# Side-chain replacements in an antibody Fv modelled against PqqD

The target was coenzyme PQQ synthesis protein D (PqqD) from Anaeroplasma, possibly a single domain of it: MPLKDNFIFKEVQEEYMIVPLFNGNVNMSKVFNLNETGAFIIKKLKEKDDIEYVVDEMFKEYDADKELLRSDIKAFIEELKKRGFYE

The starting antibody Fv was: VH: QVQLQESGPGLVKPSQTLSLSCTVSGGSIIRLPLLWSWIRQYPGKGLEWIGYIYISDRINYNPSLKSRITISQHTSENQFSLKLNSVTVADTAVYYCARVDHAGFGDSGFDIWGQGTMVTVSS VL: QSVLTQPPSASGSPGQSVTISCTGTSSDVVQFSFVSWYQHHPGKAPKLIISEDSKRPSGVPDRFSGSKSGNTASLTVSGLQAEDEAEYYCSSALGSRGWVFGGGTKLTVL

Predicted starting complex, target first:
């Protein structure tokens, strides 16, 4: 599964964040805030590691063209890769 | 290249509604990672975040201004707007529209700004 | 109340280094939040020069650097040039509460 387990996804009252794990321990000094759409993508990737699944689920929630959604989801996955959270 | 341009009246009377528009060129405003924000700068002072709007009309407003703010998307014109009700002279400022683009991360900063528009609230 | 404090002014001669500080009144403003820095020349749009504490956007010269220690973020401008004369603002992301900005620092090149 390309989505790694080196972080915790945390949701507290409409706040969404990625908390990295360093040697299995929480690193609170490197918390990454997410907006609602980034959080949605992570939740769906955890359900099924399939970009088209995520696209279809986002299309149900967001009033946007499916091709634009696909492009933006791929871009978010590239940002996850750059930060070491995806394959 | 994506560019932002503010437009609206430069003079507004007290108790009226301030209405501003931001036209986005070079890219669509309907994108998952994009937050479309309003920020103002008081004369001779610092900056204040007013609020943002993003995909499917989702909004977030500065709590200190929340009761007076409406931010809207106008997707057919590739624009977003600010309405600020019941203005006073304290609302005199340069108003900027600005974008955050971080592919879903909410803390990267404002990477594109408009040139700003001066709004004076005066009788 | 979460506030970012910057010195109102700073100065340096061409070729020198200048550091501008940005200190938060509470730990959730700087220590546990990302800081961004903006350069603002009068009459122009503000420009993002540092994001996520220390990252330079494409096109920003490497003589601009950002760092953070505890509850203080710092912007360093090395090899100071005349065009660096501008106002500089720090900002901290507050999650659902949005952003807070410092009061700005006017950098003068002597």
């Amino acid at each position: 599964m390309p989505l790694k387990d080196n972080f915790i996804f945390k949701e507290v009252q409409e706040e969404y964040m990625i908390v990295p794990l360093f040697n299995g321990n929480v690193n609170m000094s490197k918390v990454f805030n997410l907006n609602e759409t980034g959080a949605f993508i992570i939740k769906k990737l955890k359900e099924k590691d399939d970009i088209e699944y995520v696209v279809d689920e986002m299309f149900k929630e967001y009033d946007a063209d499916k091709e634009l959604l696909r492009s933006d989801i791929k871009a978010f996955i590239e940002e996850l890769k750059k930060r070491g959270f995806y394959e | 290249q994506v560019q932002l341009q503010e437009s609206g009246p430069g003079l507004v009377k007290p108790s009226q509604t301030l209405s501003l528009s931001c036209t986005v060129s070079g890219g669509s405003i309907i994108r998952l990672p994009l937050l479309w924000s309003w920020i103002r700068q008081y004369p001779g002072k610092g900056l204040e975040w007013i609020g943002y709007i993003y995909i499917s009309d989702r909004i977030n407003y500065n709590p200190s201004l929340k009761s007076r703010i409406t931010i809207s998307q106008h997707t057919s014109e590739n624009q977003f707007s600010l309405k600020l009700n019941s203005v006073t002279v304290a609302d005199t400022a340069v108003y900027y529209c600005a974008r955050v683009d971080h592919a879903g991360f909410g803390d990267s900063g404002f990477d594109i700004w408009g040139q700003g528009t001066m709004v004076t609230v005066s009788s | 109340q979460s506030v970012l404090t910057q010195p109102p002014s700073a100065s340096g001669s061409p070729g020198q280094s200048v550091t501008i500080s940005c200190t938060g009144t509470s730990s959730d403003v700087v220590q546990f939040s990302f800081v961004s820095w903006y350069q603002h020349h009068p009459g122009k749009a503000p420009k993002l020069i540092i994001s996520e504490d220390s990252k330079r956007p494409s096109g920003v010269p490497d003589r601009f650097s950002g760092s953070k220690s505890g509850n203080t973020a710092s912007l360093t401008v090395s090899g100071l040039q005349a065009e660096d004369e501008a106002e500089y603002y720090c900002s901290s992301a507050l999650g659902s509460r949005g952003w807070v900005f410092g009061g700005g620092t006017k950098l003068t090149v002597l």

Numbering runs sequentially along each chain. Binder residues and replacements carry a VH or VL label, and unlabelled residues belong to the target.

The site spanned a helical face bearing Thr37, Met58, Asp72, Phe76 and Arg83, the loops around Phe32 and Tyr62, and Glu15 on a strand. All structures and binding effects were computed, and none was measured. Each trial was compared with the reference, the best design up to that point.

## Trial 1: VH p.Gly104Asp + p.Phe105Leu

In CDR-H3, VH Gly104 made a backbone hydrogen bond with Asn35, while VH Phe105 lay against Ile18, Phe32, Leu34, Phe76, Glu79 and Arg83. Introducing both replacements gave a predicted improvement in binding, and this became the reference.

The aspartate rested on Phe76, and the leucine reached Leu80 while giving up Ile18 and Phe32. A branched side chain may have suited this largely nonpolar patch, though neither replacement was tested alone.

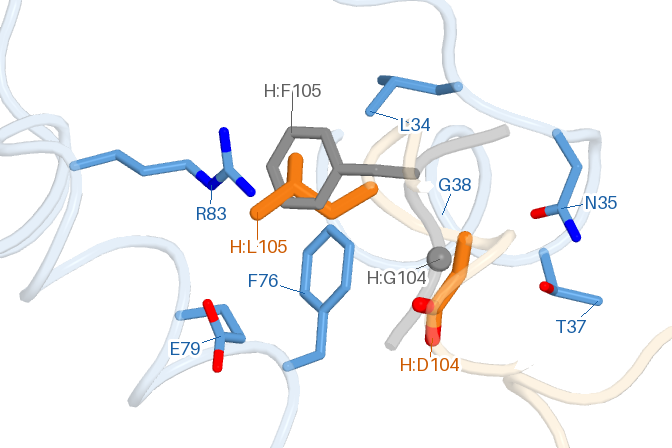
VH p.Gly104Asp + p.Phe105Leu near Leu34, Phe76 and Arg83, with old side chains gray, new ones orange and target residues blue. Only one of the repeated predictions is pictured each time, with dashes for its possible hydrogen bonds; the description keeps to bonds found in a majority of the models.

## Trial 2: VL p.Gly95Gln + p.Ser96Asp

In CDR-L3, VL Gly95 grazed Glu15 and VL Ser96 hydrogen-bonded to it. With this pair, the modelled complex seemed far more loosely bound. No reliable pose emerged, but an aspartate beside Glu15 could have been repelled.

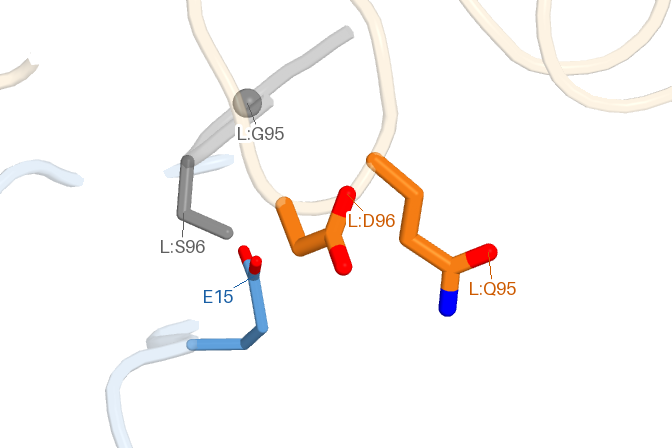
VL p.Gly95Gln + p.Ser96Asp near Glu15, overlaid on the reference pose.

## Trial 3: VH p.Arg58Val + p.Ala103Thr + p.Asp104Val

VH Arg58 touched Tyr62 and formed salt bridges with Glu36 and Glu61. VH Ala103 brushed Asn33 through Asn35, and VH Asp104 touched Phe76. Once all three were replaced, the predicted interaction weakened sharply. The variant could not be placed confidently; losing a positive charge between two glutamates was one plausible cause.

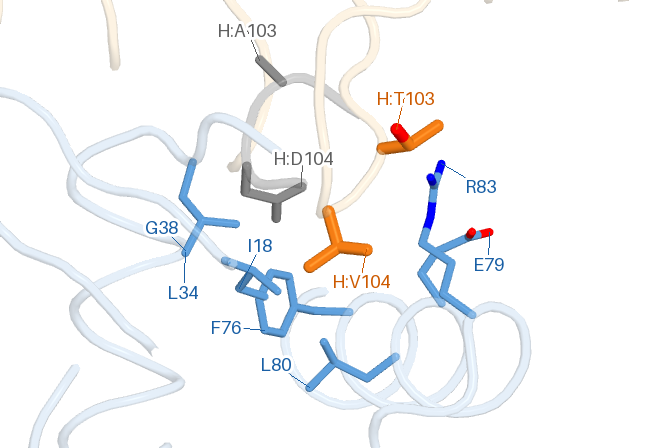
VH p.Ala103Thr + p.Asp104Val near Leu34, Phe76 and Glu79, overlaid on the reference pose.

## Trial 4: VH p.Arg31Asn + p.Leu32Phe

In CDR-H1, VH Arg31 formed a salt bridge with Asp72, and VH Leu32 nestled among Thr37, Met58, Leu69 and Asp72. Introducing these replacements brought a large predicted decline in binding. The pose was uncertain, though a rigid ring may have been too bulky for the leucine's pocket.

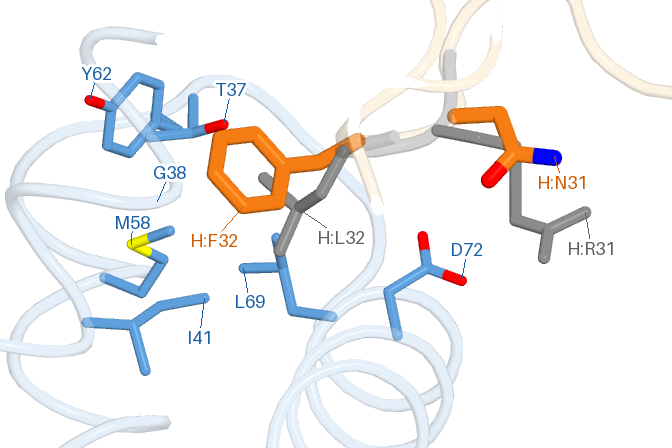
VH p.Arg31Asn + p.Leu32Phe near Thr37, Met58 and Asp72, overlaid on the reference pose.

## Trial 5: VH p.Ile30Leu + p.Arg31Ser + p.Ile55Val

VH Ile30 touched Ala64, VH Arg31 paired with Asp72, and VH Ile55 lay against Tyr62 and Ala64. With these replacements, the modelled complex seemed much more loosely bound. There was no dependable pose to show which was responsible.

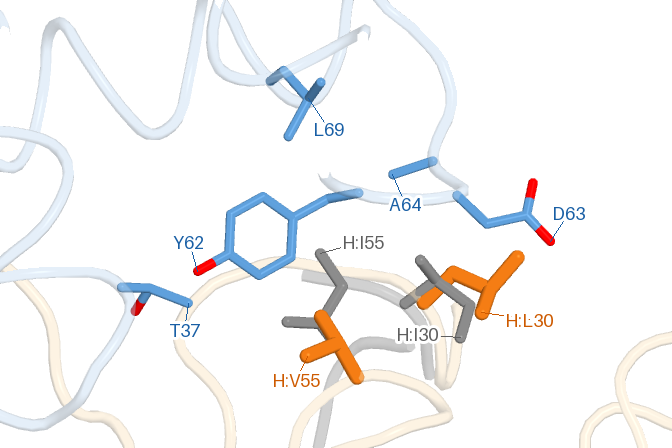
VH p.Ile30Leu + p.Ile55Val near Tyr62 and Ala64, overlaid on the reference pose.

## Trial 6: VH p.Pro33Phe + p.Leu35Glu + VL p.Phe32Tyr

VH Pro33 touched only Asp72, VH Leu35 skimmed Asn35, and VL Phe32 had no stable contact. Once the three replacements were introduced, the predicted interaction strengthened, giving a new reference.

VH Phe33 spread across Thr37, Ile41, Asp72 and Phe76, while the other two new residues made only glancing contacts. Covering that helical surface with a ring probably helped, although its effect was not isolated.

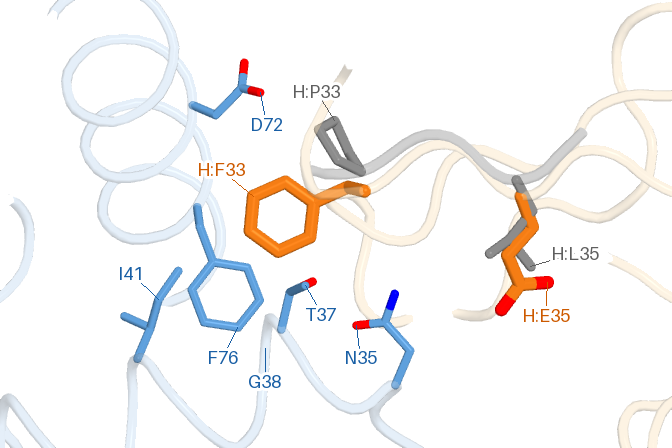
VH p.Pro33Phe + p.Leu35Glu near Asn35, Ile41 and Phe76.

## Trial 7: VH p.Ser56Arg + p.Leu105Arg + VL p.Tyr32Gln

VH Ser56 hydrogen-bonded to the Asp63 backbone, and VL Tyr32 brushed Met28, Ser29 and Val31. VH Leu105 now sat among Phe32, Phe76, Glu79, Leu80, Arg83 and Phe85. Introducing this set produced a steep predicted decline in binding.

VH Arg56 leaned on Tyr62, VL Gln32 found no steady partner, and VH Arg105 merely grazed Asp72 and Ala75. A positive charge likely suited neither the leucine's hydrophobic neighbours nor Arg83.

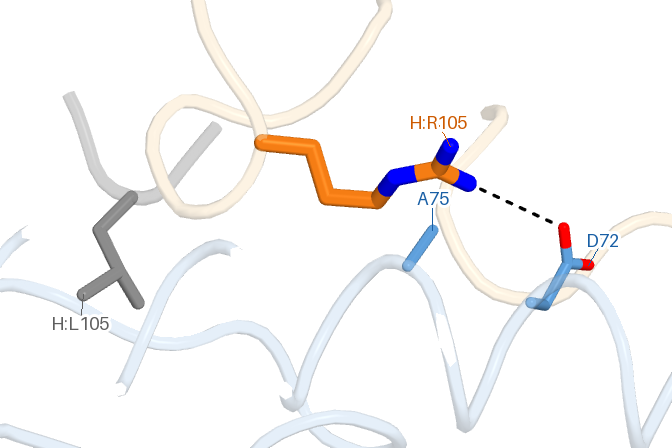
VH p.Leu105Arg near Asp72 and Ala75, with the reference overlaid on the new pose.

## Trial 8: VH p.Phe33Ser + p.Ser56Gly + p.Leu105Phe

VH Phe33 covered Ile41 and Phe76, VH Ser56 bonded to Asp63, and VH Leu105 filled the patch around Leu80. With these replacements, the modelled complex seemed far more loosely bound.

VH Phe105 still packed extensively, but VH Ser33 only skimmed Asn35 and VH Gly56 lacked the hydrogen bond. Those two losses seemed the likelier explanation.

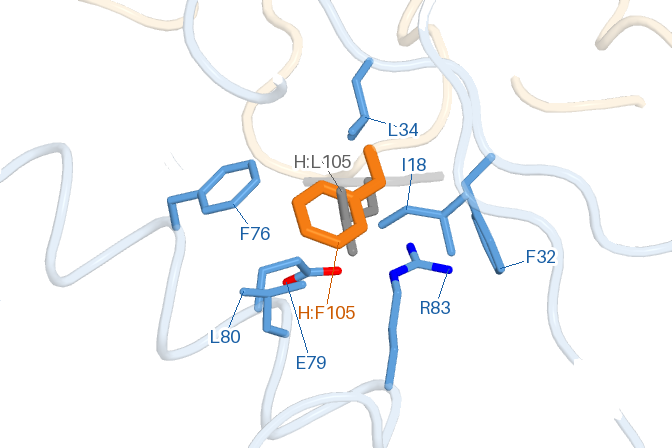
VH p.Leu105Phe among Ile18, Phe32, Phe76 and Arg83.

## Trial 9: VH p.Tyr54Trp + VL p.Ser96Gly

VH Tyr54, in CDR-H2, touched and hydrogen-bonded to Glu36, as VL Ser96 did to Glu15. Once both were replaced, the predicted interaction persisted essentially unaltered, and the reference was retained.

The tryptophan lay against Glu36 and Thr37, while the glycine lost hold of Glu15. Either the hydrogen bonds mattered little or the larger ring compensated.

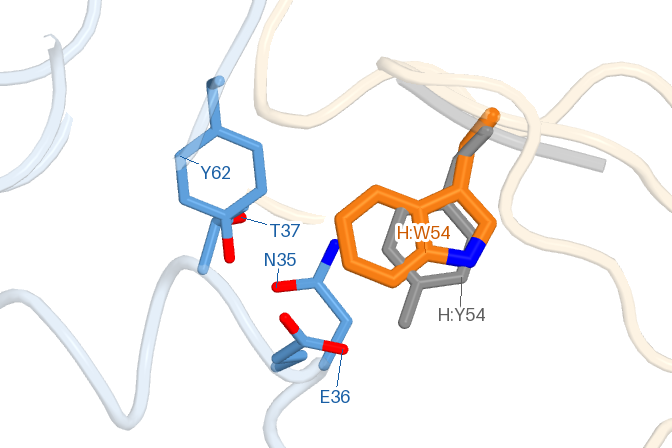
VH p.Tyr54Trp near Glu36 and Thr37.

## Trial 10: VH p.Leu32Val + p.Phe33Trp

VH Leu32 reached Thr37, Met58, Tyr62, Leu69 and Asp72, beside VH Phe33 on Ile41 and Phe76. Introducing this pair gave a predicted decline in binding.

The tryptophan added Gly38 and a hydrogen bond to the Asp72 backbone, but the valine lost Tyr62, Leu69 and a backbone bond to Thr37. An underfilled pocket may have outweighed the gains.

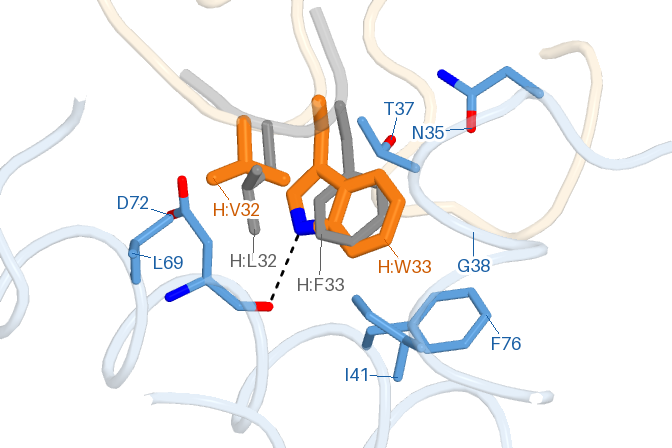
VH p.Leu32Val + p.Phe33Trp near Thr37, Leu69 and Asp72.

## Trial 11: VH p.Ile30Val + p.Arg31Ser

VH Ile30 by now only brushed Asp63, Ala64 and Leu68, while VH Arg31 touched Leu68 and paired with Asp72. With both replacements, the modelled complex seemed more tightly bound, and it became the reference.

The valine settled on Leu68, the serine hydrogen-bonded to Asp72, and VH Leu32 gained a backbone bond to Asn35. Smaller residues perhaps let the loop seat better. The same serine appeared in trial 5, so its effect seemed to depend on the surrounding sequence.

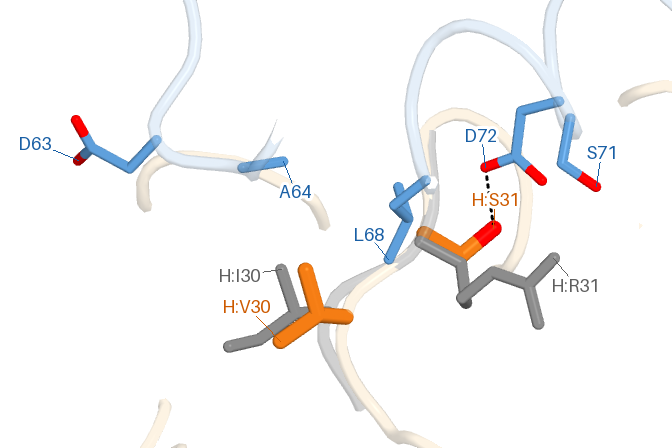
VH p.Ile30Val + p.Arg31Ser near Leu68 and Asp72.

## Trial 12: VH p.Leu32His + VL p.Glu52Tyr

VH Leu32 occupied the pocket by Met58 and Leu69, and VL Glu52 formed a salt bridge with Arg83. Once both were replaced, the predicted interaction weakened.

The pose shifted, and CDR-H2 lost contacts with Tyr62 and Asp63. The histidine bonded to Asp72 but left Met58 and Leu69, while the tyrosine met Phe32 and Asn33. A polar ring in the pocket, the missing salt bridge, or both could have been responsible.

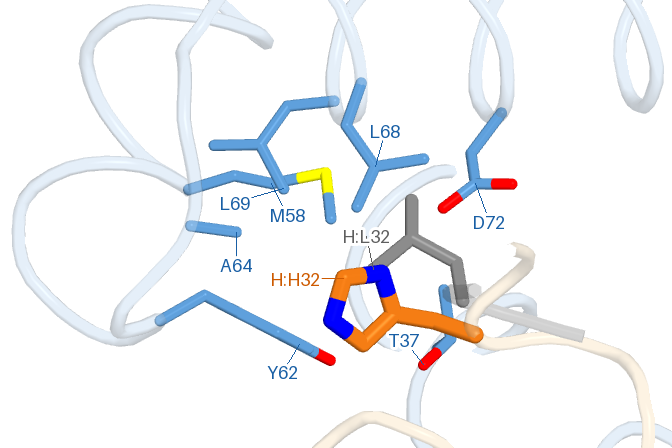
VH p.Leu32His near Thr37, Tyr62 and Asp72.

## Trial 13: VH p.Glu35Lys + p.His102Gln + p.Asp104Gly

VH Glu35 hydrogen-bonded to Asn35, VH His102 touched Leu34 and Asn35, and VH Asp104 paired with Arg83 close to the like-charged Glu79. Introducing these replacements gave no clear shift in predicted binding, so the reference stayed.

The lysine rested on Asn35, the glutamine made only light contact, and the glycine's backbone bonded to Arg83. Relief from Glu79 repulsion may have offset the lost salt bridge.

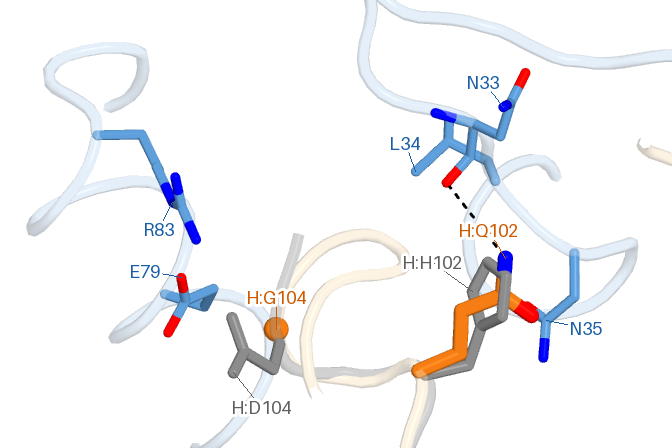
VH p.His102Gln + p.Asp104Gly near Asn35, Glu79 and Arg83.

## Trial 14: VL p.Val29Ile + p.Phe34Tyr

In CDR-L1, VL Val29 had no lasting target contact, and VL Phe34 lay against the target's Phe32. With this pair, the modelled complex seemed more loosely bound. The contacts were unchanged and offered no explanation.

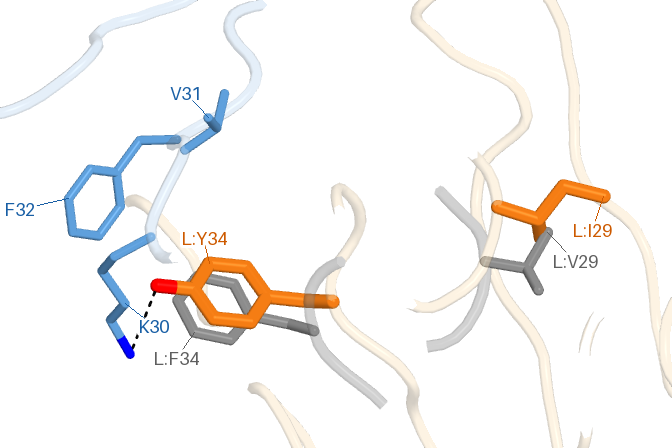
VL p.Val29Ile + p.Phe34Tyr near the target's Val31 and Phe32.

## Trial 15: VH p.Ser31Pro + p.Tyr54Ile

VH Ser31 hydrogen-bonded to Asp72, while VH Tyr54 touched Asn35 and bonded to the Glu36 backbone. Once both were replaced, the predicted interaction weakened greatly.

The proline barely reached Asp72, the isoleucine simply rested on Glu36, and VH Leu32 lost its bond to Asn35. Proline may have strained the loop, and removing the aromatic ring may have added to the cost.

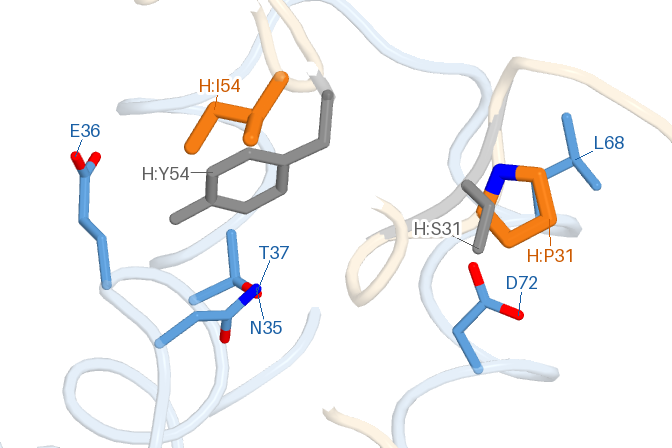
VH p.Ser31Pro + p.Tyr54Ile near Asn35, Glu36 and Asp72.

## Trial 16: VH p.Ala103Tyr + p.Leu105Ile

VH Ala103 grazed Phe76 and Glu79, and VH Leu105 touched both, along with Phe32, Arg83 and Phe85. Introducing this pair gave a predicted decline in binding.

The tyrosine reached Asp72 and Ala75, and the isoleucine added Leu34 and Leu80, while VL Ser96 lost a bond to Glu15. These mostly richer contacts did not explain the result.

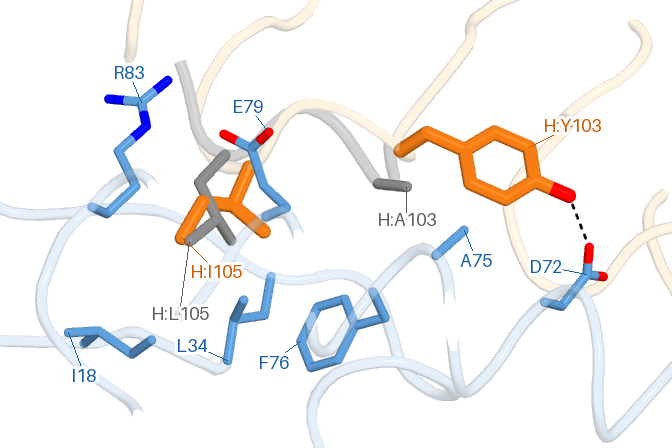
VH p.Ala103Tyr + p.Leu105Ile near Asp72, Phe76 and Arg83.

## Trial 17: VH p.Arg58Lys + p.Leu105Asp

VH Arg58 paired with Glu36 and leaned on Tyr62, and VH Leu105 sat among Phe32, Phe76 and Phe85. With these replacements, the modelled complex seemed far more loosely bound.

The lysine scarcely touched Glu36 or Tyr62. The aspartate took over the Arg83 salt bridge from VH Asp104, but sat near Glu79 and abandoned the aromatic residues. Lost packing at both sites was the probable cause.

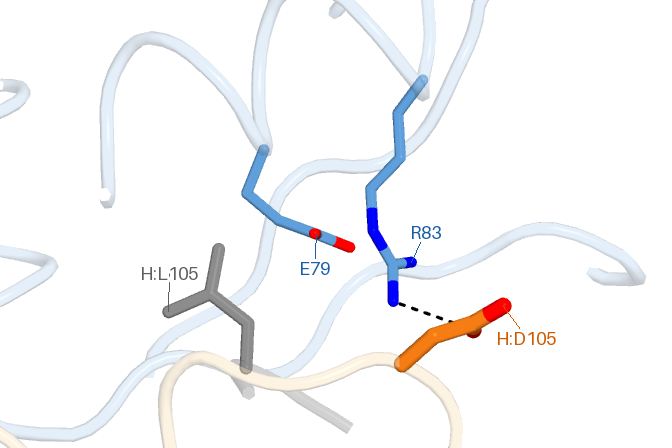
VH p.Leu105Asp near Glu79 and Arg83, with the reference overlaid on the new pose.

## The resulting design and what the target favors

The best design came from trial 11 and was predicted to bind far better than the start, with a confidently modelled interface. It carried VH p.Ile30Val + p.Arg31Ser + p.Pro33Phe + p.Leu35Glu + p.Gly104Asp + p.Phe105Leu + VL p.Phe32Tyr.

Its sequence was: VH: QVQLQESGPGLVKPSQTLSLSCTVSGGSIVSLFLEWSWIRQYPGKGLEWIGYIYISDRINYNPSLKSRITISQHTSENQFSLKLNSVTVADTAVYYCARVDHADLGDSGFDIWGQGTMVTVSS VL: QSVLTQPPSASGSPGQSVTISCTGTSSDVVQYSFVSWYQHHPGKAPKLIISEDSKRPSGVPDRFSGSKSGNTASLTVSGLQAEDEAEYYCSSALGSRGWVFGGGTKLTVL

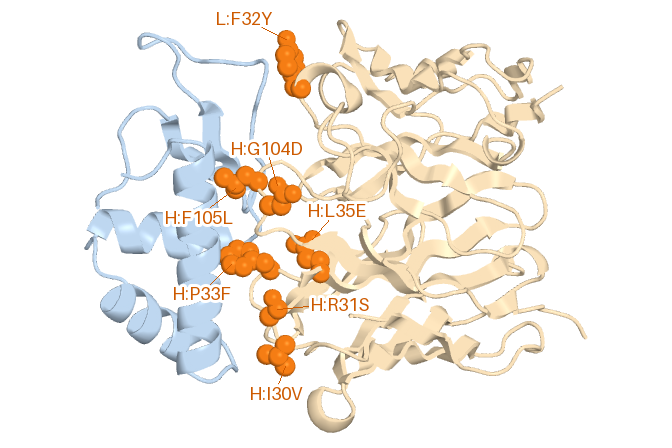
The final complex, with the target pale blue, the binder pale orange and side chains differing from the start as orange spheres.

Because replacements always came in groups, preferences at single positions remain inferences. The predictions favored three hydrophobic anchors: VH Leu32 by Met58 and Leu69, VH Phe33 over Ile41 and Phe76, and VH Leu105 among Phe32, Phe76 and Phe85. Around them, they favored compact VH Val30 and VH Ser31, an aromatic at VH 54, VH Ser56 at the Asp63 backbone, VH Arg58 at Glu36 and VL Glu52 at Arg83. VH 35, 102 and 104 appeared more tolerant.

The predictions argued against resizing VH Leu32 or making it polar, shrinking VH Phe33, and placing a charge at VH 105, proline at VH 31 or an acid beside Glu15. Overall, they favored well-fitted nonpolar side chains bordered by complementary polar ones.